Designing a minibinder for a halobacterial output domain

A methionine sat near the start of an exposed β-strand in the target, the halobacterial output domain-containing protein from Halohasta. That strand, a neighbouring helix and the adjoining loops formed the site for an 86-residue minibinder. Every structure and binding effect described here was computed, and none was measured.

Target sequence: MIEDLSPTPADSTGTQTHSFTPSADQSIDVSIIRAVASVSGVDPLSLEPRLYDVVDPDALKRLLNSASSEMRITFLFGVYEVSVTGDGHIFVRDDTTAVQ

Starting binder sequence: QNYKFFIKLTPAGSGSGSGLNLGMLEPVADIVRTFITKAKKAPSKEEKEEIKENLKEFLEAIKNLNPEIAKKIEERLPDDLKEIFN

The two are predicted to dock like this:
């Protein structure tokens, strides 16, 4: 029997979190769209809902840019819970309890 | 069916009070306007109350970062929403 000290969350059903590192060449709103599209398996140009229907992208960017790297903004984007830190890390929580 | 709206701001911690400046008043106000619009359009009283609770939590986080911004936002709220801060 092995005690695994650092298991991946891949075995968790319904609450898997995907992480994305900051991109120096992309604005955070584009990075969010690409991260969610990657998790959902769709083309970013086809992603629904649109980010601007969920949150004001300019307001989001200004808050994150003015904040310390440790501040985090968390919001719902479709069926996903998205967290973004002031340093640009993005976490997308795949919530399988949402309506399919 | 499940219309959920949620925005949470998690501050970097206590102690260092300079997370936002007054130049961020309008971006914060724009986010608060989104809360107000979603609350007005909520399909049920329960969902409206959930949005109001989330707005309260959001503004408490803003207050921790810059209480002057939170004060100015509270003064702009419709009367029926000002109860959130009492």
């Amino acid at each position: 029997m092995i005690e695994d000290l650092s298991p991946t969350p891949a075995d968790s059903t319904g609450t898997q979190t995907h992480s994305f590192t900051p991109s120096a060449d992309q604005s955070i709103d584009v990075s969010i769209i690409r991260a969610v599209a990657s998790v959902s398996g769709v083309d970013p140009l086809s992603l629904e809902p649109r980010l601007y229907d969920v949150v004001d992208p300019d307001a989001l960017k200004r808050l994150l840019n003015s904040a310390s790297s440790e501040m985090r903004i968390t919001f719902l984007f479709g069926v996903y819970e998205v967290s973004v830190t002031g340093d640009g890390h993005i976490f997308v929580r795949d919530d399988t309890t949402a309506v399919q | 069916q499940n219309y959920k709206f949620f925005i949470k701001l998690t501050p970097a911690g206590s102690g260092s009070g300079s997370g936002l400046n007054l130049g961020m008043l309008e971006p914060v106000a724009d986010i608060v306007r989104t809360f107000i619009t979603k609350a007005k359009k909520a399909p049920s009283k329960e969902e409206k109350e959930e949005i109001k609770e989330n707005l309260k939590e959001f503004l408490e986080a803003i207050k921790n970062l810059n209480p002057e911004i939170a004060k100015k936002i509270e003064e702009r709220l419709p009367d029926d929403l000002k109860e959130i801060f009492n």

In the starting model, the binder's first strand paired with the target strand through backbone hydrogen bonds to Arg72, Thr74 and Leu76, while its first helix lay against target Ala59, Arg62, Leu63 and Ser66. All replacements were made in the binder. Each mutant was built from and compared with the best design up to that point, called the parent.

Mutant 1. Thr10 went to Met, Met24 to Tyr and Pro27 to Asp. Thr10 had shared a backbone hydrogen bond with target Arg72. In the first helix, Met24 had rested on target Arg62 and Ser66, and Pro27 on Ala59 and Arg62. The mutant ranked far worse and was dropped. It gave no reliable binding pose. A bulky ring and a new charge may have fitted poorly where the helices met, but the three replacements could not be judged separately.

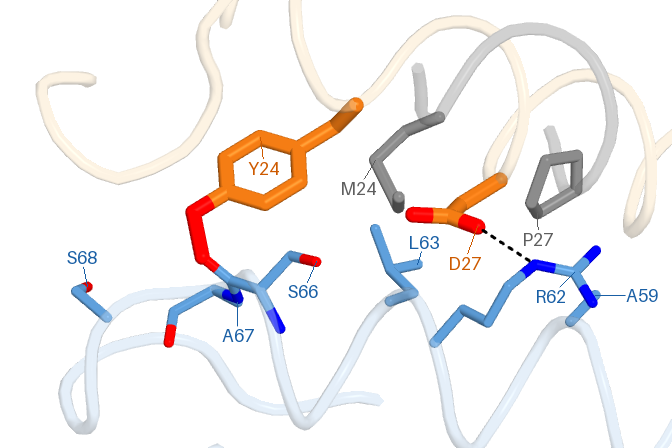
Met24 to Tyr and Pro27 to Asp near target Ala59, Arg62, Leu63 and Ser66, with old side chains in gray, new ones in orange and target residues in blue. Throughout, dashed lines are the polar contacts of just the one model drawn; the text goes by what most predictions agree on, which may be fewer bonds.

Mutant 2. Ile31, which lay in the first helix against target Ala59 and Leu63, was changed to Lys. Predicted affinity fell sharply, and the parent was kept. The model could no longer place the binder with confidence. Lysine probably brought a charge into a nonpolar patch, where it would have to shed water with little in return.

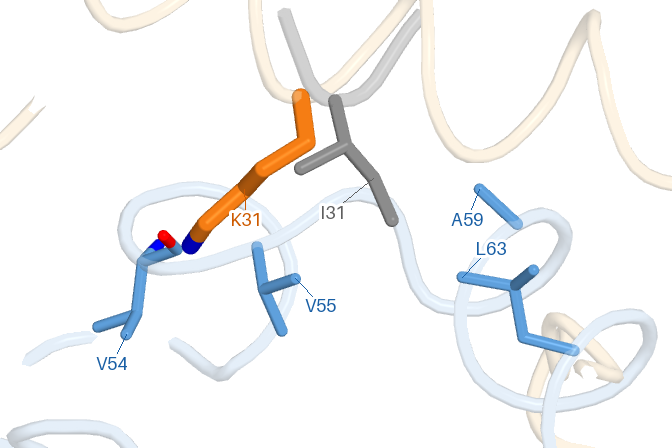
Ile31 to Lys, with the mutant laid onto the parent's pose, near target Val54, Val55, Ala59 and Leu63.

Mutant 3. The replacements were Leu9 to Tyr, Asp30 to Glu and Lys38 to Gln. From the binder strand, Leu9 had contacted target Met71 and Ile73. In the first helix, Asp30 had sat near the like charge of target Asp56, and Lys38 had grazed target Asp53. The predicted effect was strongly negative, so none was retained. No dependable pose emerged. Tyrosine may have been too large and polar for the leucine's space, although the helix replacements could also have contributed.

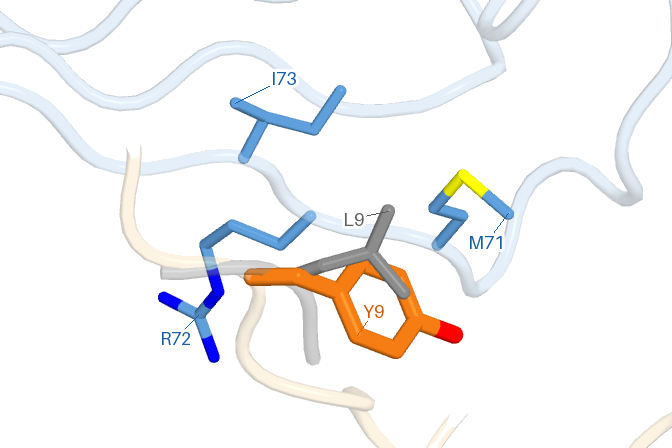
Leu9 to Tyr beside target Met71, Arg72 and Ile73.

Mutant 4. Thr10, the strand residue paired with target Arg72, was changed to Phe on its own. The ranking was essentially unchanged, and the parent stayed. Phe10 kept the backbone bond and laid its ring against Arg72. Binder Phe6 gained contact with target Phe75 but lost its backbone bond to Leu76, and binder Leu9 left target Met71. Strand pairing uses main-chain atoms, which may explain why so different a side chain was tolerated.

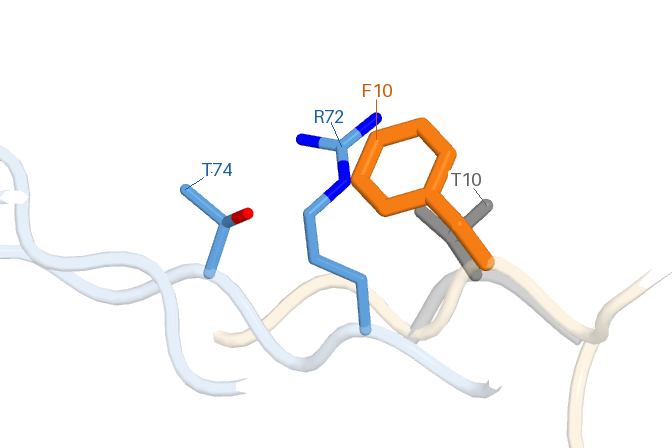
Thr10 to Phe beside target Arg72 and Thr74.

Mutant 5. Thr34, a first-helix residue that only brushed target Val54, was changed to Ala. This mutant ranked worse and was set aside. Ala34 had no consistent contact with the target. Binder Phe6 and Leu9 shifted just as they had in the neutral mutant 4, so those shifts did not explain the loss. Threonine may have usefully filled space at the edge of the interface.

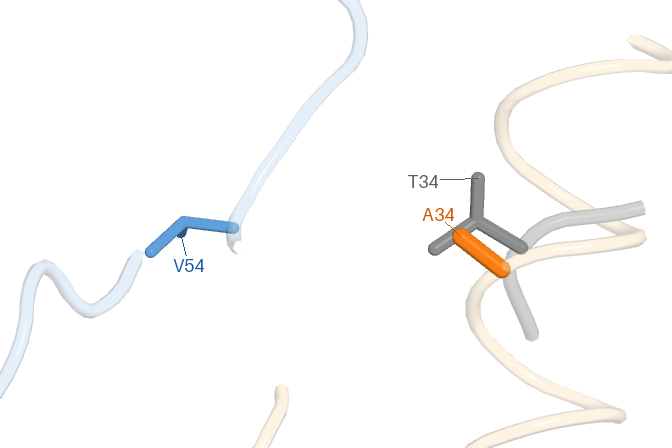
Thr34 to Ala near target Val54.

Mutant 6. Leu9 was changed to Lys and Leu65 to Pro. Both leucines had touched target Met71, the first from the strand, where it also met Ile73, and the second from the binder's second helix. Predicted affinity fell steeply, and both replacements were discarded. The pose became uncertain. Either could have been responsible, since lysine put a charge against nonpolar side chains and proline tends to disrupt a helix.

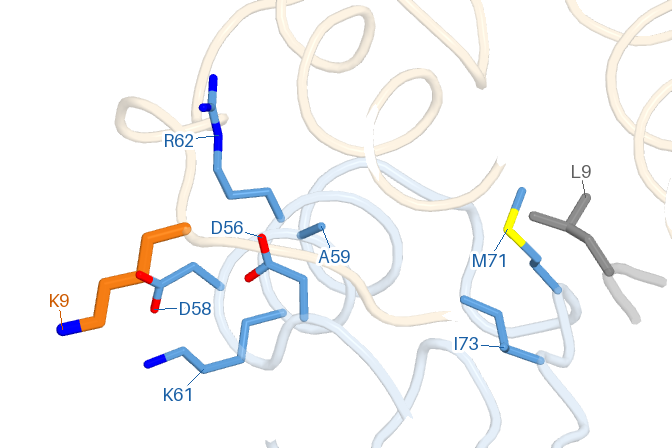
Leu9 to Lys, with the mutant laid onto the parent's pose, shown with target residues including Ala59, Arg62, Met71 and Ile73.

Mutant 7. Near the binder's N-terminus, Asn2 went to Leu and Phe5 to Asp. Asn2 had made no lasting target contact, and Phe5 had lightly touched target Val54 and Leu76. The pair ranked far worse than the parent and went no further. No trustworthy complex was obtained. The sparse original contacts did not account for such a loss, though Phe5 may have supported the binder's own fold.

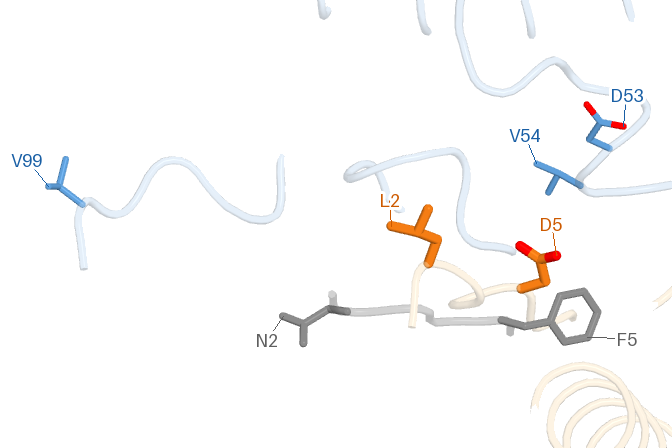
Phe5 to Asp and Asn2 to Leu, shown with target Asp53, Val54 and Val99.

Mutant 8. Thr10 was changed to Ser, Gly23 to Asp and Met24 to Ala. Thr10 had paired with target Arg72, the backbone of Gly23 had hydrogen-bonded to target Arg62, and Met24 had leaned on Arg62 and Ser66. Predicted affinity rose, and this mutant became the parent. Ser10 preserved the strand pairing. Asp23 only skimmed target Ser66, and Ala24 skimmed Leu63 and Ser66. Binder Leu20 now reached target Ala67 and Met71, while binder Ile31 lost Leu63, and the Phe6 and Leu9 shifts of mutant 4 recurred. A smaller residue at position 24 may have let the Leu20 loop settle closer, but no replacement could be credited alone.

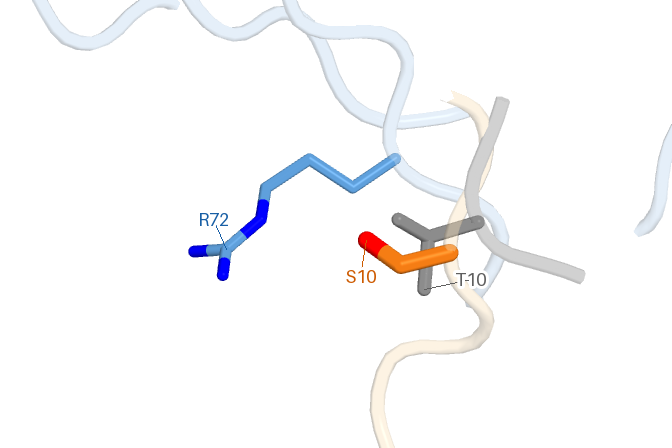
Thr10 to Ser beside target Arg72.

Mutant 9. Asn21, a loop residue in marginal contact with target Ser66, was changed to Ser. The predicted effect was neutral, and Asn21 was retained. Ser21 formed a backbone hydrogen bond with Ser66, and binder Lys4 regained contact with target Leu76. Such a bond needs no particular side chain, so exchanging one small polar residue for another probably mattered little.

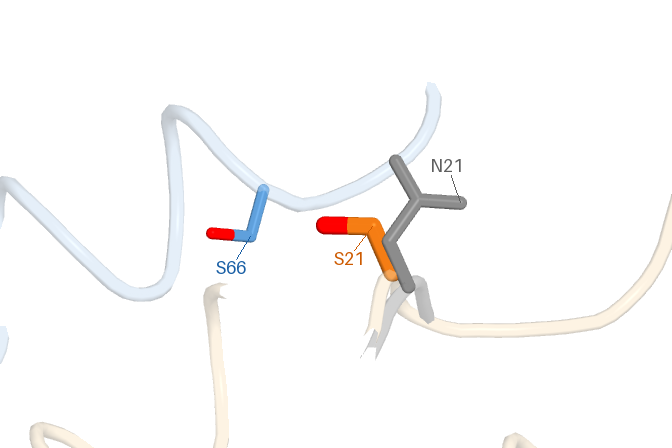
Asn21 to Ser beside target Ser66.

Mutant 10. Phe6 went to Tyr and Phe85 to Leu. Phe6 had lain across target Thr74, Phe75 and Leu76, whereas Phe85, in the binder's last helix, had no regular target contact. The mutant ranked better, and both replacements were carried forward. Tyr6 kept all three contacts and added a hydrogen bond to target Glu81, while binder Leu85 stayed clear of the target. A hydroxyl that reached a carboxylate without disturbing the ring's fit was the likelier cause, though it was not tested alone.

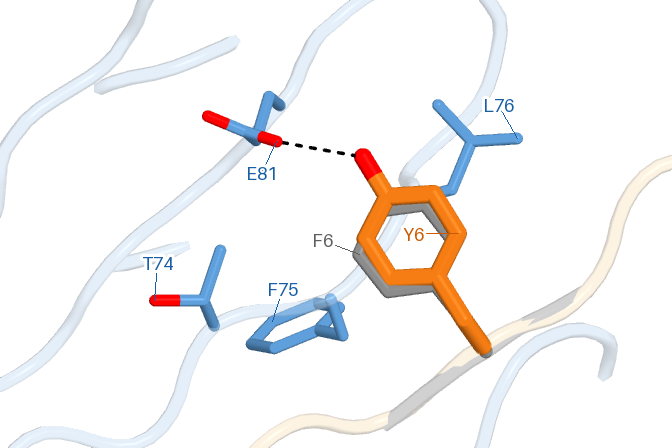
Phe6 to Tyr among target Thr74, Phe75, Leu76 and Glu81.

Mutant 11. Lys4 was changed to Ala, Tyr6 to Glu and Leu9 to Val. Lys4 had touched target Leu76, Tyr6 had covered Thr74 to Leu76 and bonded to Glu81, and Leu9 had met Ile73. Predicted affinity fell a long way, leaving the parent in place. The binder had no well-defined position. All three replacements removed nonpolar surface in or beside the strand, and Glu6 may also have been repelled by target Glu81.

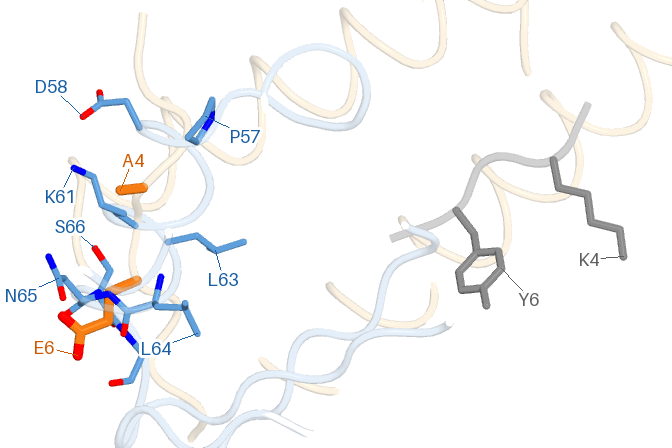
Tyr6 to Glu and Lys4 to Ala, with the mutant laid onto the parent's pose, shown with target residues including Asp58, Lys61, Leu64 and Asn65.

Mutant 12. Ser10, bonded through its backbone to target Arg72, was changed to Asp. Predicted affinity held level, and the replacement was not adopted. The backbone bond survived, but no salt bridge to Arg72 appeared, and binder Ile7 lost contact with target Val55. As with Phe10, the main chain seemed to matter more here than the side chain.

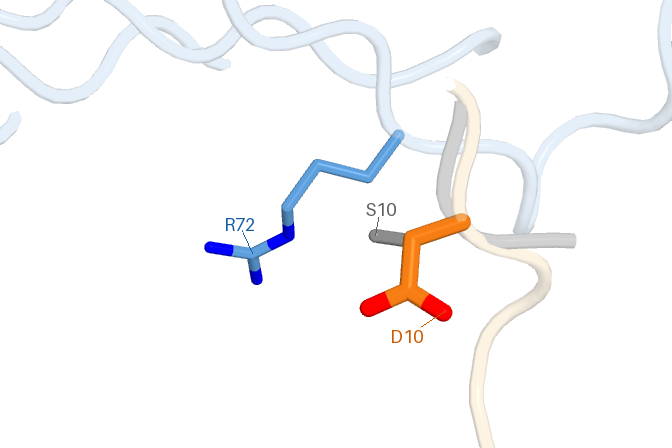
Ser10 to Asp beside target Arg72.

Mutant 13. Two strand neighbours were replaced, Ile7 to Gln and Lys8 to Ser. Ile7 had sat against target Val55, and Lys8 had made a backbone hydrogen bond with target Thr74. The mutant ranked far worse and was abandoned. Its pose was unreliable. Serine could in principle make the same backbone bond, so suspicion fell on the loss of isoleucine, a nonpolar residue well suited to strands, without clearing Ser8.

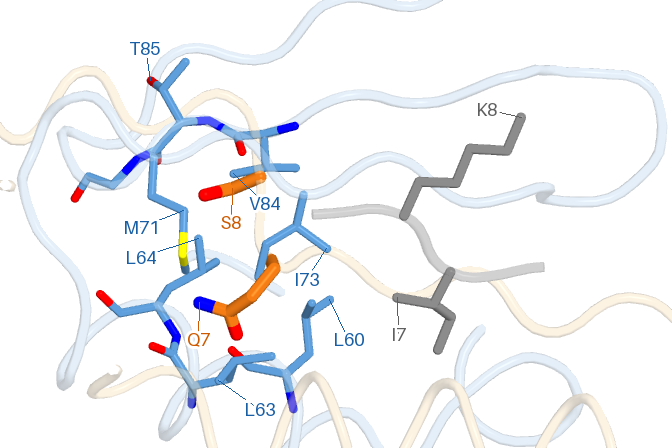
Ile7 to Gln and Lys8 to Ser, with the mutant laid onto the parent's pose, shown with target residues including Leu60, Leu63, Met71 and Ile73.

Mutant 14. Leu65 in the second helix, which by now only just reached target Met71, was changed to Phe. The predicted effect was positive, and the mutant became the parent. Phe65 sat firmly against Met71, binder Leu9 and Ala12 also came into contact with it, and binder Asp23 gained a hydrogen bond to target Ser66. Aromatic rings pair well with methionine's sulfur-containing side chain, and the larger residue probably closed a gap around it.

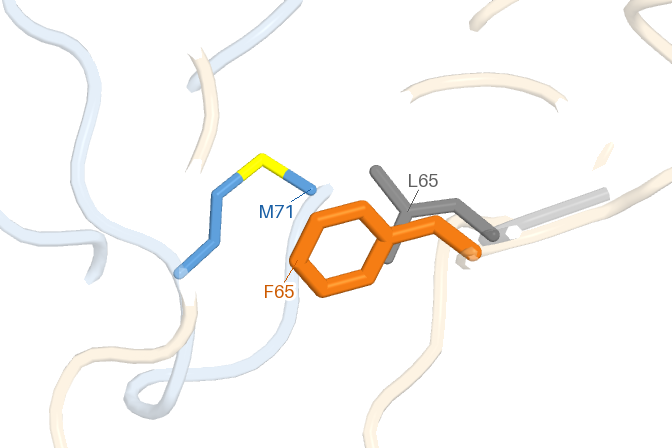
Leu65 to Phe beside target Met71.

Mutant 15. Ala12, in the loop just after the strand, was changed to Pro. It had touched target Glu70 and Met71 and shared a backbone hydrogen bond with Glu70. Predicted affinity fell, so Ala12 stayed. Pro12 still touched Glu70 but lost both the bond and the Met71 contact. Binder Leu9 also left Met71, and binder Asp23 lost its bond to target Ser66. Proline's rigid ring and missing amide hydrogen probably prevented the loop from extending the strand pairing.

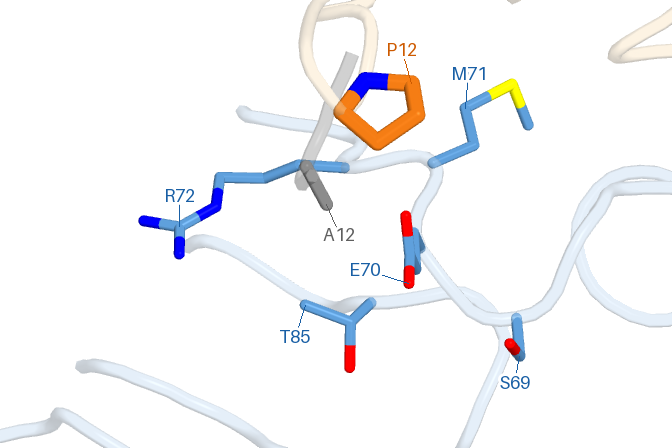
Ala12 to Pro near target Ser69, Glu70, Met71 and Arg72.

Mutant 16. Tyr3, in the N-terminal loop, went to Pro, and Leu25, in the first helix, went to Ala. Neither had been in persistent contact with the target. The mutant ranked worse and was not kept. Pro3 touched target Gly78 and binder Ile31 met target Ala59, but binder Tyr6 lost Thr74, Phe75 and its bond to Glu81. Either replacement may have acted indirectly, by shifting the strand or loosening the binder's core.

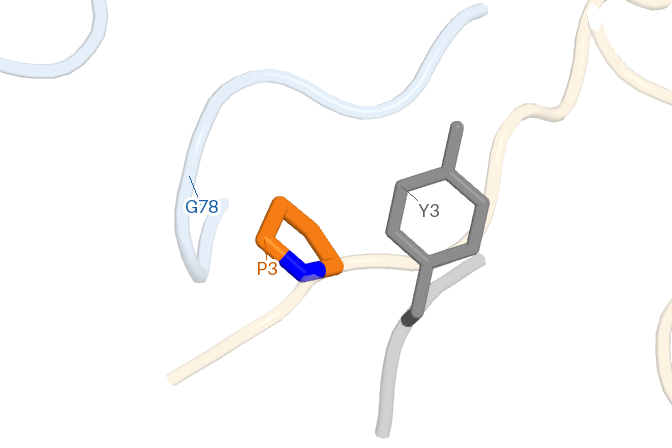
Tyr3 to Pro near target Gly78.

Mutant 17. Ser16, which lay in the glycine- and serine-rich loop without a stable target contact, was changed to Asn. The ranking did not move appreciably, and the parent stood. Asn16 likewise stayed off the target, as might be expected for a polar residue in a flexible stretch that probably faced solvent.

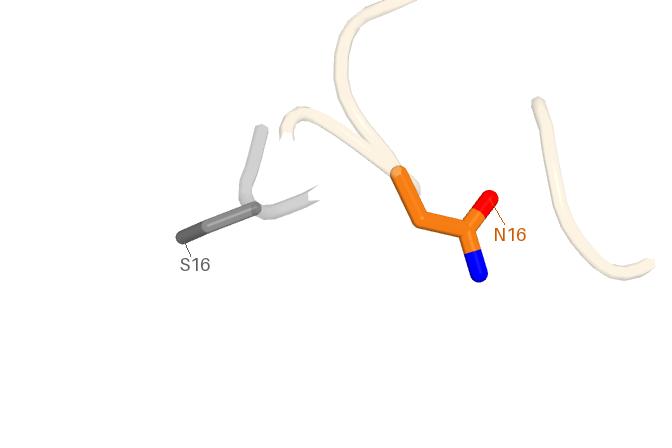
Ser16 to Asn, with the parent laid onto the new pose and no target residue close enough to be drawn.

Mutant 18. Leu20, further along the same loop, was changed to Asn. It had nestled among target Leu63, Ala67 and Met71. The predicted effect was negative, and Leu20 was retained. Asn20 held none of those contacts, and binder Tyr6 again lost target Thr74, Phe75 and Glu81. New contacts from binder Tyr3, Ala12 and Ile31 to target Pro49, Thr85 and Ala59, respectively, did not compensate. Asparagine is close to leucine in size, so nonpolar character was probably what anchored the loop.

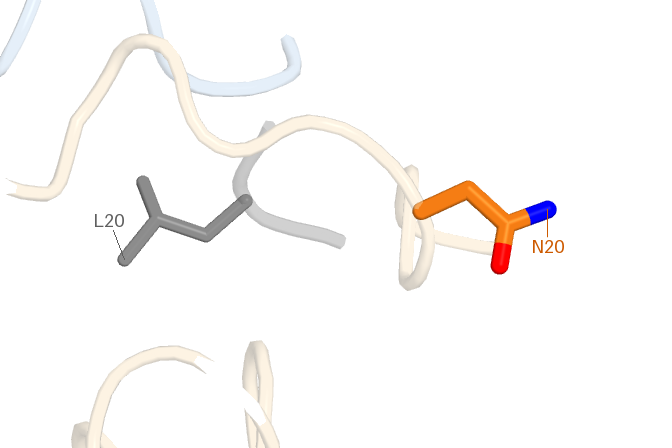
Leu20 to Asn, with the parent laid onto the new pose and no target residue close enough to be drawn.

Mutant 19. Ala12 was changed to Ser and Phe65 to Gly. Both had contacted target Met71, and Ala12 had also touched and hydrogen-bonded to target Glu70. Predicted affinity fell, and the parent was kept. Ser12 preserved both Glu70 interactions, but neither new residue reached Met71. Binder Leu20 lost target Leu63, and binder Asp23 lost its bond to target Ser66. Given mutant 14, removal of the ring was the likelier cause, although Ser12 may have contributed.

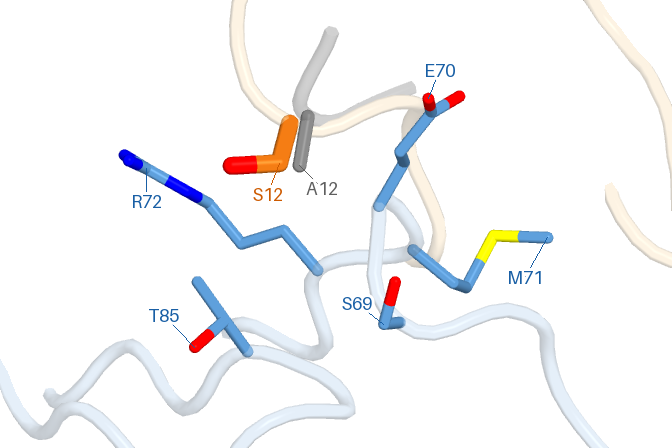
Ala12 to Ser near target Ser69, Glu70, Met71 and Arg72.

The best design overall was mutant 14, which ranked far better than the start and had a confidently predicted interface. It carried Phe6 to Tyr, Thr10 to Ser, Gly23 to Asp, Met24 to Ala, Leu65 to Phe and Phe85 to Leu.

Final binder sequence: QNYKFYIKLSPAGSGSGSGLNLDALEPVADIVRTFITKAKKAPSKEEKEEIKENLKEFLEAIKNFNPEIAKKIEERLPDDLKEILN

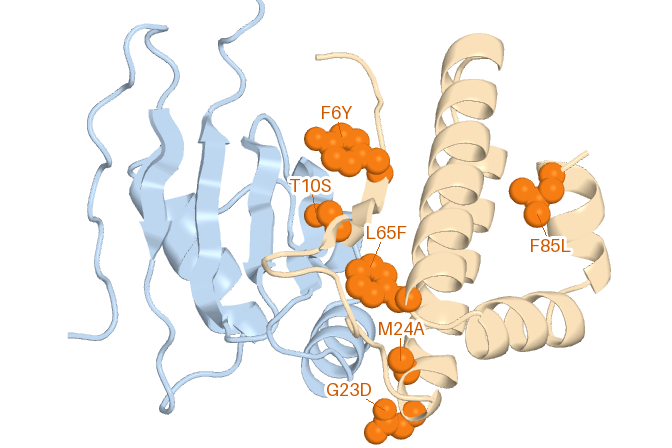
The whole final complex, with the target in pale blue, the binder in pale orange and side chains that differ from the start as orange spheres.

The predictions favored a binder that paired with the target's exposed strand and enclosed target Met71 in nonpolar side chains. Binder Lys8, Ser10 and Ala12 made the backbone bonds to target Thr74, Arg72 and Glu70, and position 10 accepted small, aromatic or acidic residues. Binder Leu9, Ala12, Leu20 and Phe65 surrounded Met71, with the clearest support for an aromatic ring at 65 and a nonpolar anchor at 20. Toward the other end of the strand, the favored designs had nonpolar Ile7 against target Val55 and Tyr6 lying over target Thr74 to Leu76 while bonding to Glu81.

Along the target helix, the favored binder had compact Ala24 and Pro27, with polar contacts at the rim: Asn21 and Asp23 to target Ser66, Asp30 to Arg62, and Lys38 to the backbone of Asp53. Single replacements argued against lysine at binder position 31, alanine at 34, proline at 12 and asparagine at 20. Less directly, the combined mutants warned against charged or polar residues at 5, 7 and 9, an acid at 6, and proline or glycine at 65.